Student: A tyrosine on a strand sits amid this site on a type II toxin-antitoxin system HicA family toxin from Bacillota.

The target is: MRSYTIQKVIEILEKKGFSIEEPENNGVLHCIAPSYKEIKIKTDGVTHYFKVLTKYTTHFEKALEWAGVENLEDVA

The starting minibinder is: SRRDAQAIERFLREMEAALKKGDKKRAEKVIEQAFQNSANVRFFKDVDDNGGGVSIESLQDAIEKKDFKKALTILAGFRKRFAELLKEASQ

Structure prediction before any mutation:
Amino acid sequence: MRSYTIQKVIEILEKKGFSIEEPENNGVLHCIAPSYKEIKIKTDGVTHYFKVLTKYTTHFEKALEWAGVENLEDVA
Amino acid sequence: SRRDAQAIERFLREMEAALKKGDKKRAEKVIEQAFQNSANVRFFKDVDDNGGGVSIESLQDAIEKKDFKKALTILAGFRKRFAELLKEASQ
Repeated sequence: MRSYTIQKVIEILEKKGFSIEEPENNGVLHCIAPSYKEIKIKTDGVTHYFKVLTKYTTHFEKALEWAGVENLEDVA
Repeated sequence: SRRDAQAIERFLREMEAALKKGDKKRAEKVIEQAFQNSANVRFFKDVDDNGGGVSIESLQDAIEKKDFKKALTILAGFRKRFAELLKEASQ
């Protein structure tokens, strides 16, 4: 699985229809789309990780899969 | 570092305790708390790359399915990788 910058992650999520907000201004991004489960992203500037429901991953493609995003080939 | 190793050891110990009791919610909390420490996040990435077919994702899948025997087997792979990292650091 590929490593992505946070800027690239945001770009891809917006293209897939997610709205991205940081409601607590604490480095936790809430990524919401009507057709998919919520993806939460935590970043500290060196690493980032993803949460979907109760599960955690360091891999963006796995988070997309868990959220129900089907066309992962477009992530490249 | 010694602090990084202590964080990883704490994760391994607490996860084993939760899995031996078959406590899904406790195991999920241990993972949530582990992700708050960057040492654990780096370790999970290392295990995914070098851990012989185990990963934090496969551990969580086993916990979700309440397959605690499989989860304990996966965790043993984490312990094996941690031991390898400690040996390398001492060389």

How do they meet?

Tutor: All structures and binding effects here come from computation, not measurement. That tyrosine, target Y56, touches binder E32 and F35 in helix 2 and Q60 in helix 4. Nearby, the binder reaches target Y49, K55 and T57 on strands, T58 and H59 in a loop, and W66 on a helix.

Student: Which better describes the variant with F to W at position 35 and Q to F at 60: a stronger binder than the start, or a weaker one?

Tutor: A weaker one, by prediction. Binder F35 rests against target Y49 and Y56, while binder Q60 hydrogen-bonds to the Y56 backbone. Phenylalanine's side chain cannot make that bond, and tryptophan may crowd the tyrosines, but the variant has no reliable pose to check.

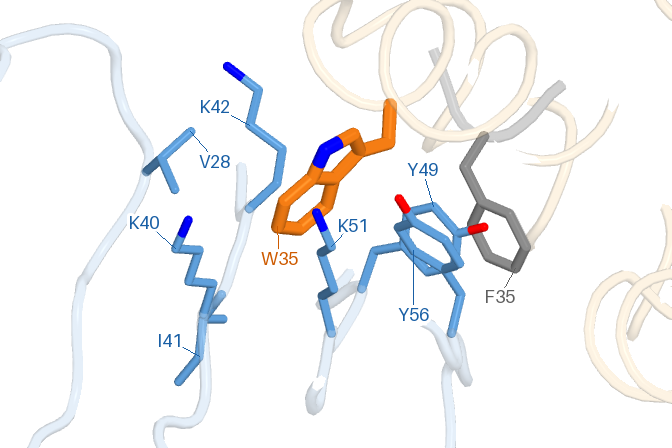
F to W at position 35 is shown near target Y49 and Y56, with the old side chain gray, the new orange and target residues blue. These views use one predicted model apiece and draw its polar contacts as dashes; only those that persist from model to model count as bonds in the text.

Student: Would you expect F to M at position 35, with D to E at 48, to destabilise the complex?

Tutor: Yes, likely severely. Methionine removes the ring that meets the target tyrosines, and glutamate lengthens the helix 3 side chain bonded to target H59. No dependable placement emerges, so the cause is uncertain.

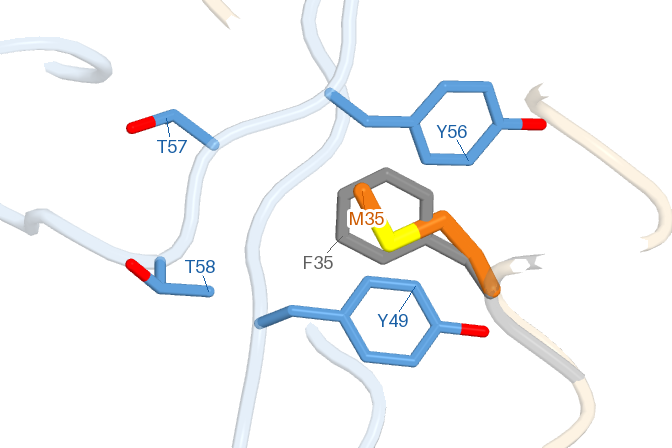
F to M at position 35 is overlaid on the earlier pose, beside target Y49 and Y56.

Student: Does binding get worse or better with E to H at position 28 and F to Y at 35?

Tutor: Much worse, most likely. Binder E28, in helix 2, only grazes target T54. The added hydroxyl at 35 might fit poorly against the tyrosines, though the new geometry is unresolved.

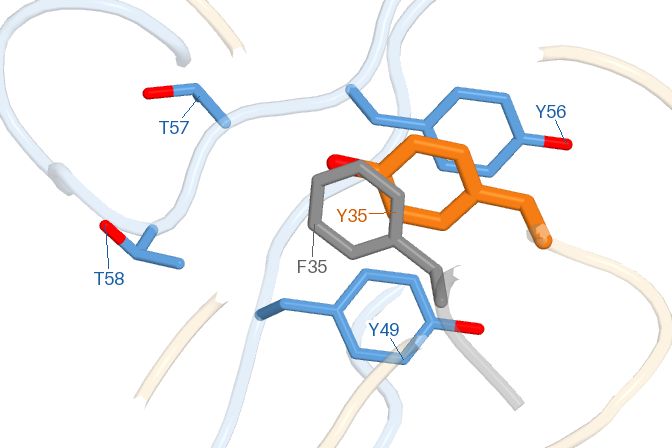
F to Y at position 35 appears with target Y49, Y56, T57 and T58.

Student: Is the variant with I to A at position 31 and F to Q at 35 stronger or weaker than the running best?

Tutor: Far weaker in the predictions, with no trustworthy pose. Binder I31 brushes target Y56, so both substitutions plausibly strip hydrophobic surface from around that ring.

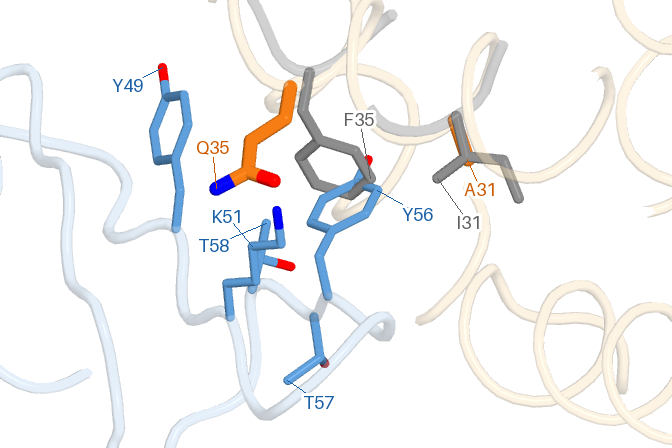
I to A at position 31 and F to Q at 35 are drawn near target Y49 and Y56.

Student: Which describes F to I at position 35 with K to R at 45: stronger or weaker?

Tutor: Much weaker, as modelled. Binder K45, in helix 3, lies against target T58. Arginine keeps the charge but is bulkier, and branched isoleucine lacks a flat face. Either could spoil the fit, but the new contacts are unclear.

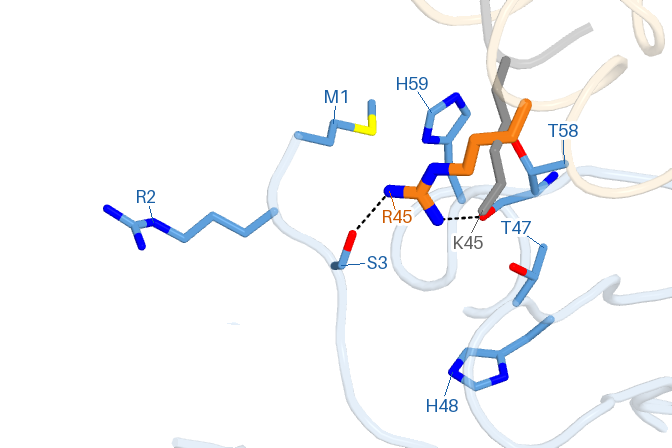
K to R at position 45 is shown near target T47, T58 and H59.

Student: Would V to W at position 41, with Q to A at 60, destabilise the complex?

Tutor: Yes, it is likely destabilised. Binder V41, in helix 3, skims target Y49 and T58, whereas W41 presses against target K42 and Y49. Binder A60 still touches Y56 but loses the backbone bond and target K55. The binder shifts, gaining contacts through F35 and K45 while losing others, including its hydrogen bond to target H59. The gains apparently fail to compensate.

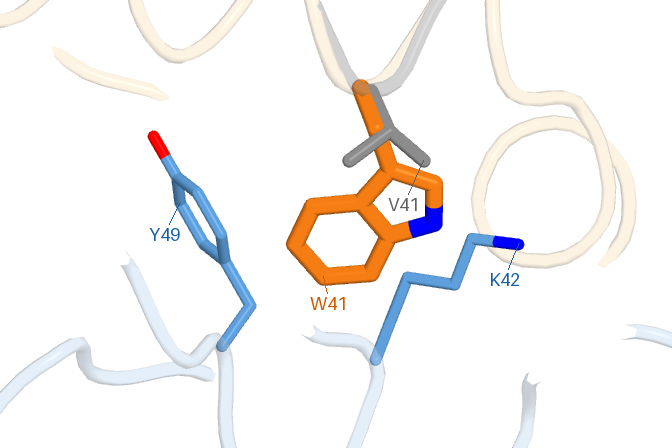
V to W at position 41 appears beside target K42 and Y49, with the old binder overlaid on the new pose.

Student: Does binding get worse or better with E to A at both positions 32 and 88?

Tutor: Better, most likely, so this replaces the start as the running best. Binder A32 still touches target Y56, and binder V41 gains contact with target T47. Alanine may spare the cost of burying a charge against the ring. Position 88, in helix 5, has no lasting contact either way, but could contribute.

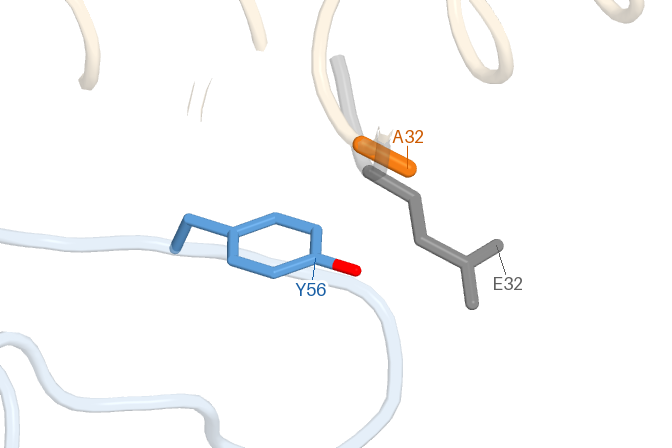
E to A at position 32 is shown beside target Y56.

Student: Is the variant with F to I at position 35 and Q to Y at 36 stronger or weaker than the running best?

Tutor: Predicted to be far weaker, and it cannot be placed reliably. Binder Q36, in a loop, hydrogen-bonds to target Y49, so both substitutions may disturb that tyrosine's partners.

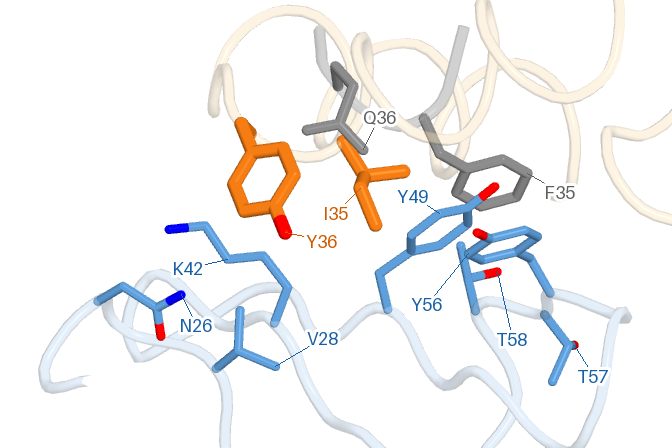
F to I at position 35 and Q to Y at 36 appear near target Y49 and Y56.

Student: Which fits V to L at position 41 with E to N at 57: a stronger binder or a weaker one?

Tutor: A much weaker one is expected. Binder E57, in helix 4, hydrogen-bonds to target T57 and leans on W66, while binder V41 meets target T47 and Y49. Asparagine may fall short and leucine may crowd, though no firm pose confirms either.

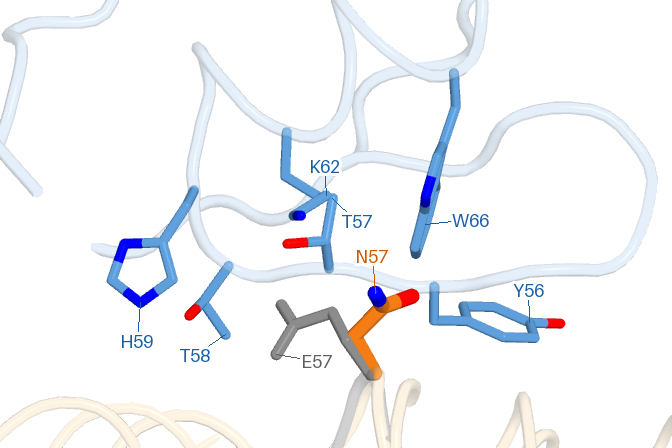
E to N at position 57 is overlaid on the earlier pose, near target T57 and W66.

Student: Would you expect N to V at position 40, with K to D at 65, to destabilise the complex?

Tutor: No, it is likely stabilised, and both substitutions carry forward. Neither position, in helices 3 and 4 respectively, touches the target consistently before or after. Elsewhere, binder E28 settles against target T54, binder F35 reaches target T57, and binder D61 regains its salt bridge to target K55, while binder V41 loses its packing. The effect seems indirect.

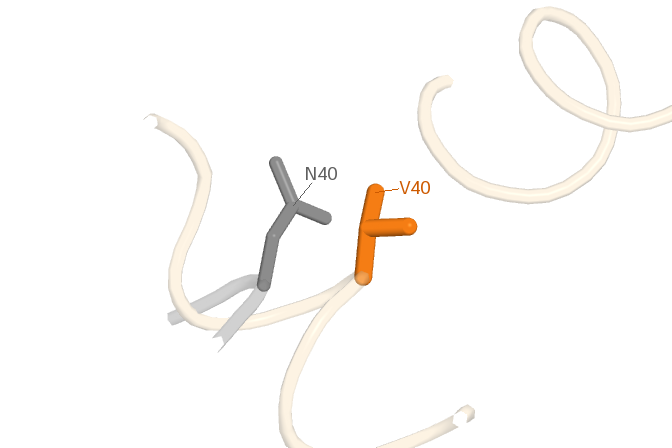
N to V at position 40 is shown with no target residue close enough to draw.

Student: Does binding get worse or better with E to K at position 28 and D to N at 48?

Tutor: Far worse, most likely. The hydrogen bonds to target T54 and H59 survive, and some contacts are added, but packing on T54 goes, as does some on target K55, T57 and K62. Those changes hardly explain so large a drop. Losing negative charge near a lysine-bearing site may matter.

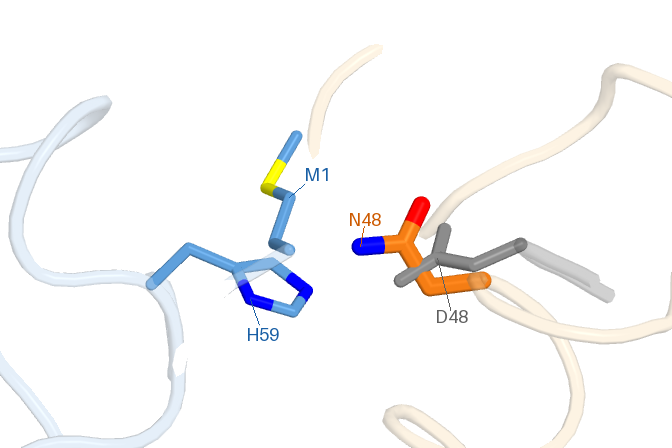
D to N at position 48 appears with target M1 and H59.

Student: Is the variant with E to G at position 28 and E to R at 57 stronger or weaker?

Tutor: Far weaker, as computed, with no settled arrangement. Glycine removes the side chain meeting target T54 and may loosen the helix. Binder E57 also touches target K62 in the running best, and arginine could repel that lysine.

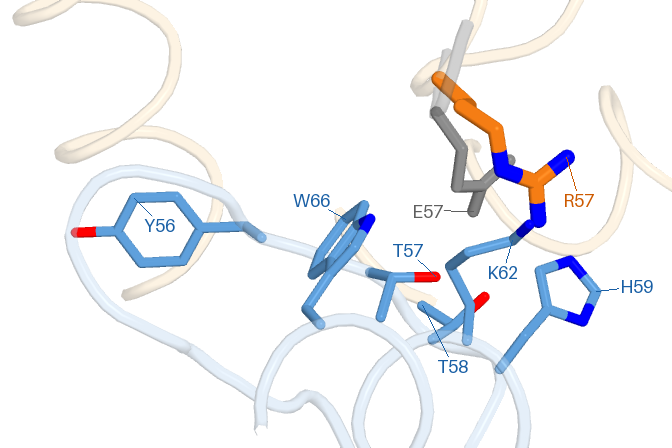
E to R at position 57 is drawn near target T57, K62 and W66.

Student: Which describes A to I at position 32 with Q to V at 60: stronger or weaker?

Tutor: Much weaker, by prediction. Both positions touch target Y56. Isoleucine may be too bulky there, and valine cannot replace glutamine's hydrogen bond, but the resulting pose is uncertain.

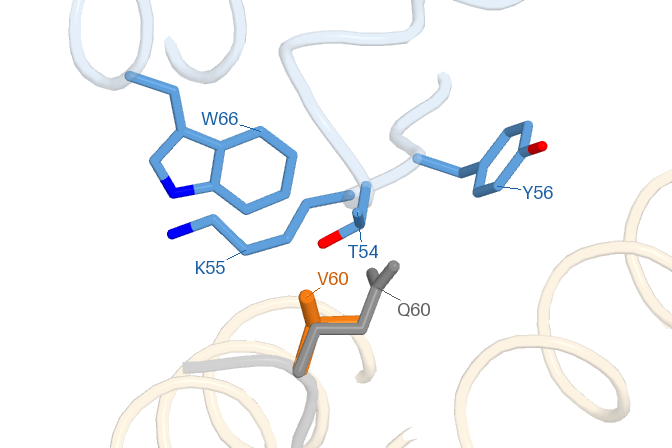
Q to V at position 60 is overlaid on the earlier pose, near target K55 and Y56.

Student: Would E to K at position 28, with E to D at 57, destabilise the complex?

Tutor: Yes, likely greatly, leaving no convincing placement. Aspartate keeps the charge but may not reach target T57, K62 and W66. Lysine at 28 also features in an earlier large drop, so length alone cannot be blamed.

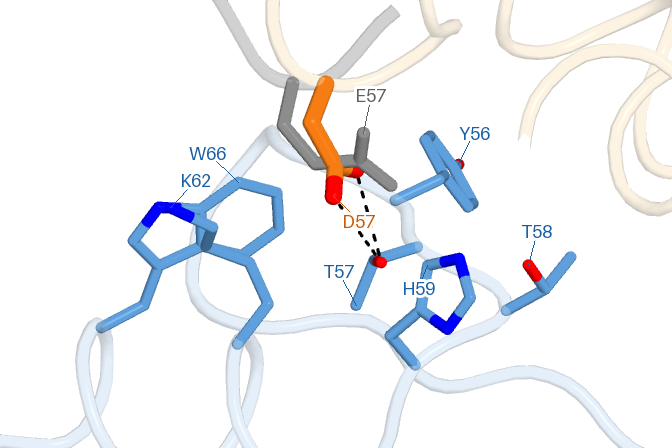
E to D at position 57 appears near target T57, K62 and W66.

Student: Does binding get worse or better with Q to P at position 36 and D to E at 48?

Tutor: Better, most likely, giving a new running best. Binder P36 loses the hydrogen bond to target Y49, while binder E48 keeps the bond to target H59 and adds packing. Proline may stiffen the loop, or glutamate may reach better. E48's presence here suggests that methionine at 35 drives their earlier joint loss, though the backgrounds differ.

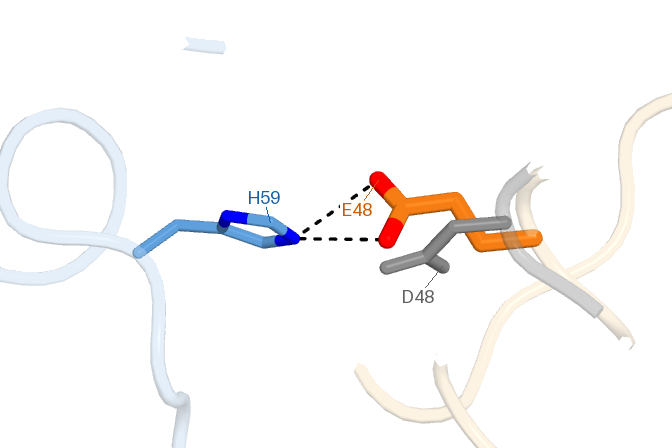
D to E at position 48 is shown beside target H59.

Student: Is the variant with R to K at position 3 and F to Y at 68 stronger or weaker than the running best?

Tutor: Neither; it is predicted to be about on par, and is not kept. These conservative substitutions, in helices 1 and 5, have no persistent target contact before or after.

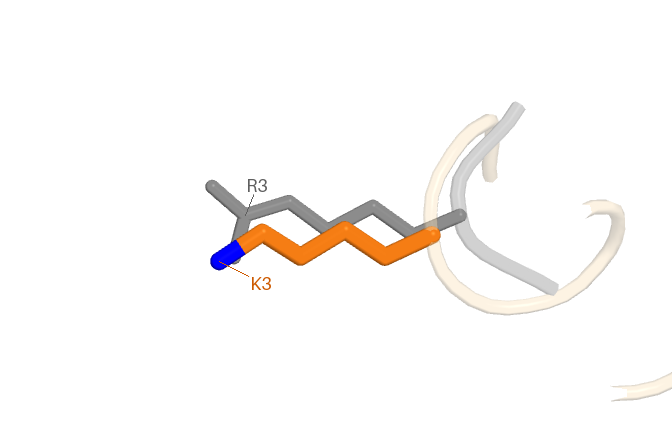
R to K at position 3 is shown with no target residue near enough to draw.

Student: Which design is best overall?

Tutor: The one carrying A32, P36, V40, E48, D65 and A88, which is predicted to bind far better than the start, with a confidently modelled interface.

Its sequence is: SRRDAQAIERFLREMEAALKKGDKKRAEKVIAQAFPNSAVVRFFKDVEDNGGGVSIESLQDAIEDKDFKKALTILAGFRKRFAELLKAASQ

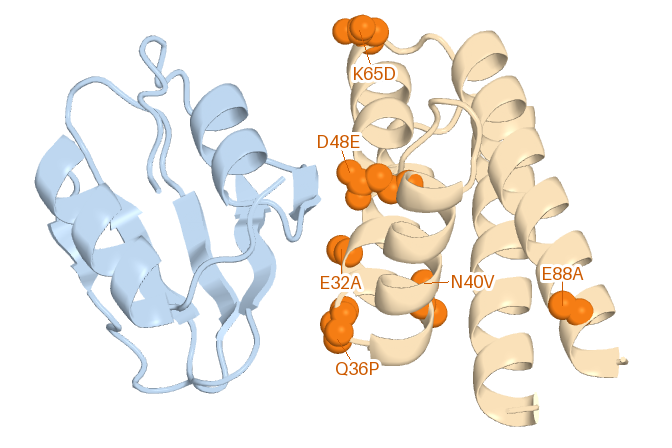
The final complex shows the target in pale blue, the binder in pale orange and side chains that differ from the start as orange spheres.

Student: What does this target want from a binder?

Tutor: The predictions favor phenylalanine at 35 against target Y49 and Y56, a small residue at 32, and glutamine at 60 bonding to the Y56 backbone. Around these they favor acidic side chains: binder E28 at target T54, E48 at target H59, E57 at target T57, K62 and W66, and D61 and E64 pairing with target K55. Binder K45 covers target T58.

They disfavor variants that replace F35, E57 or Q60, or remove the acid at 28. Since every variant pairs two substitutions, each single-position preference remains an inference.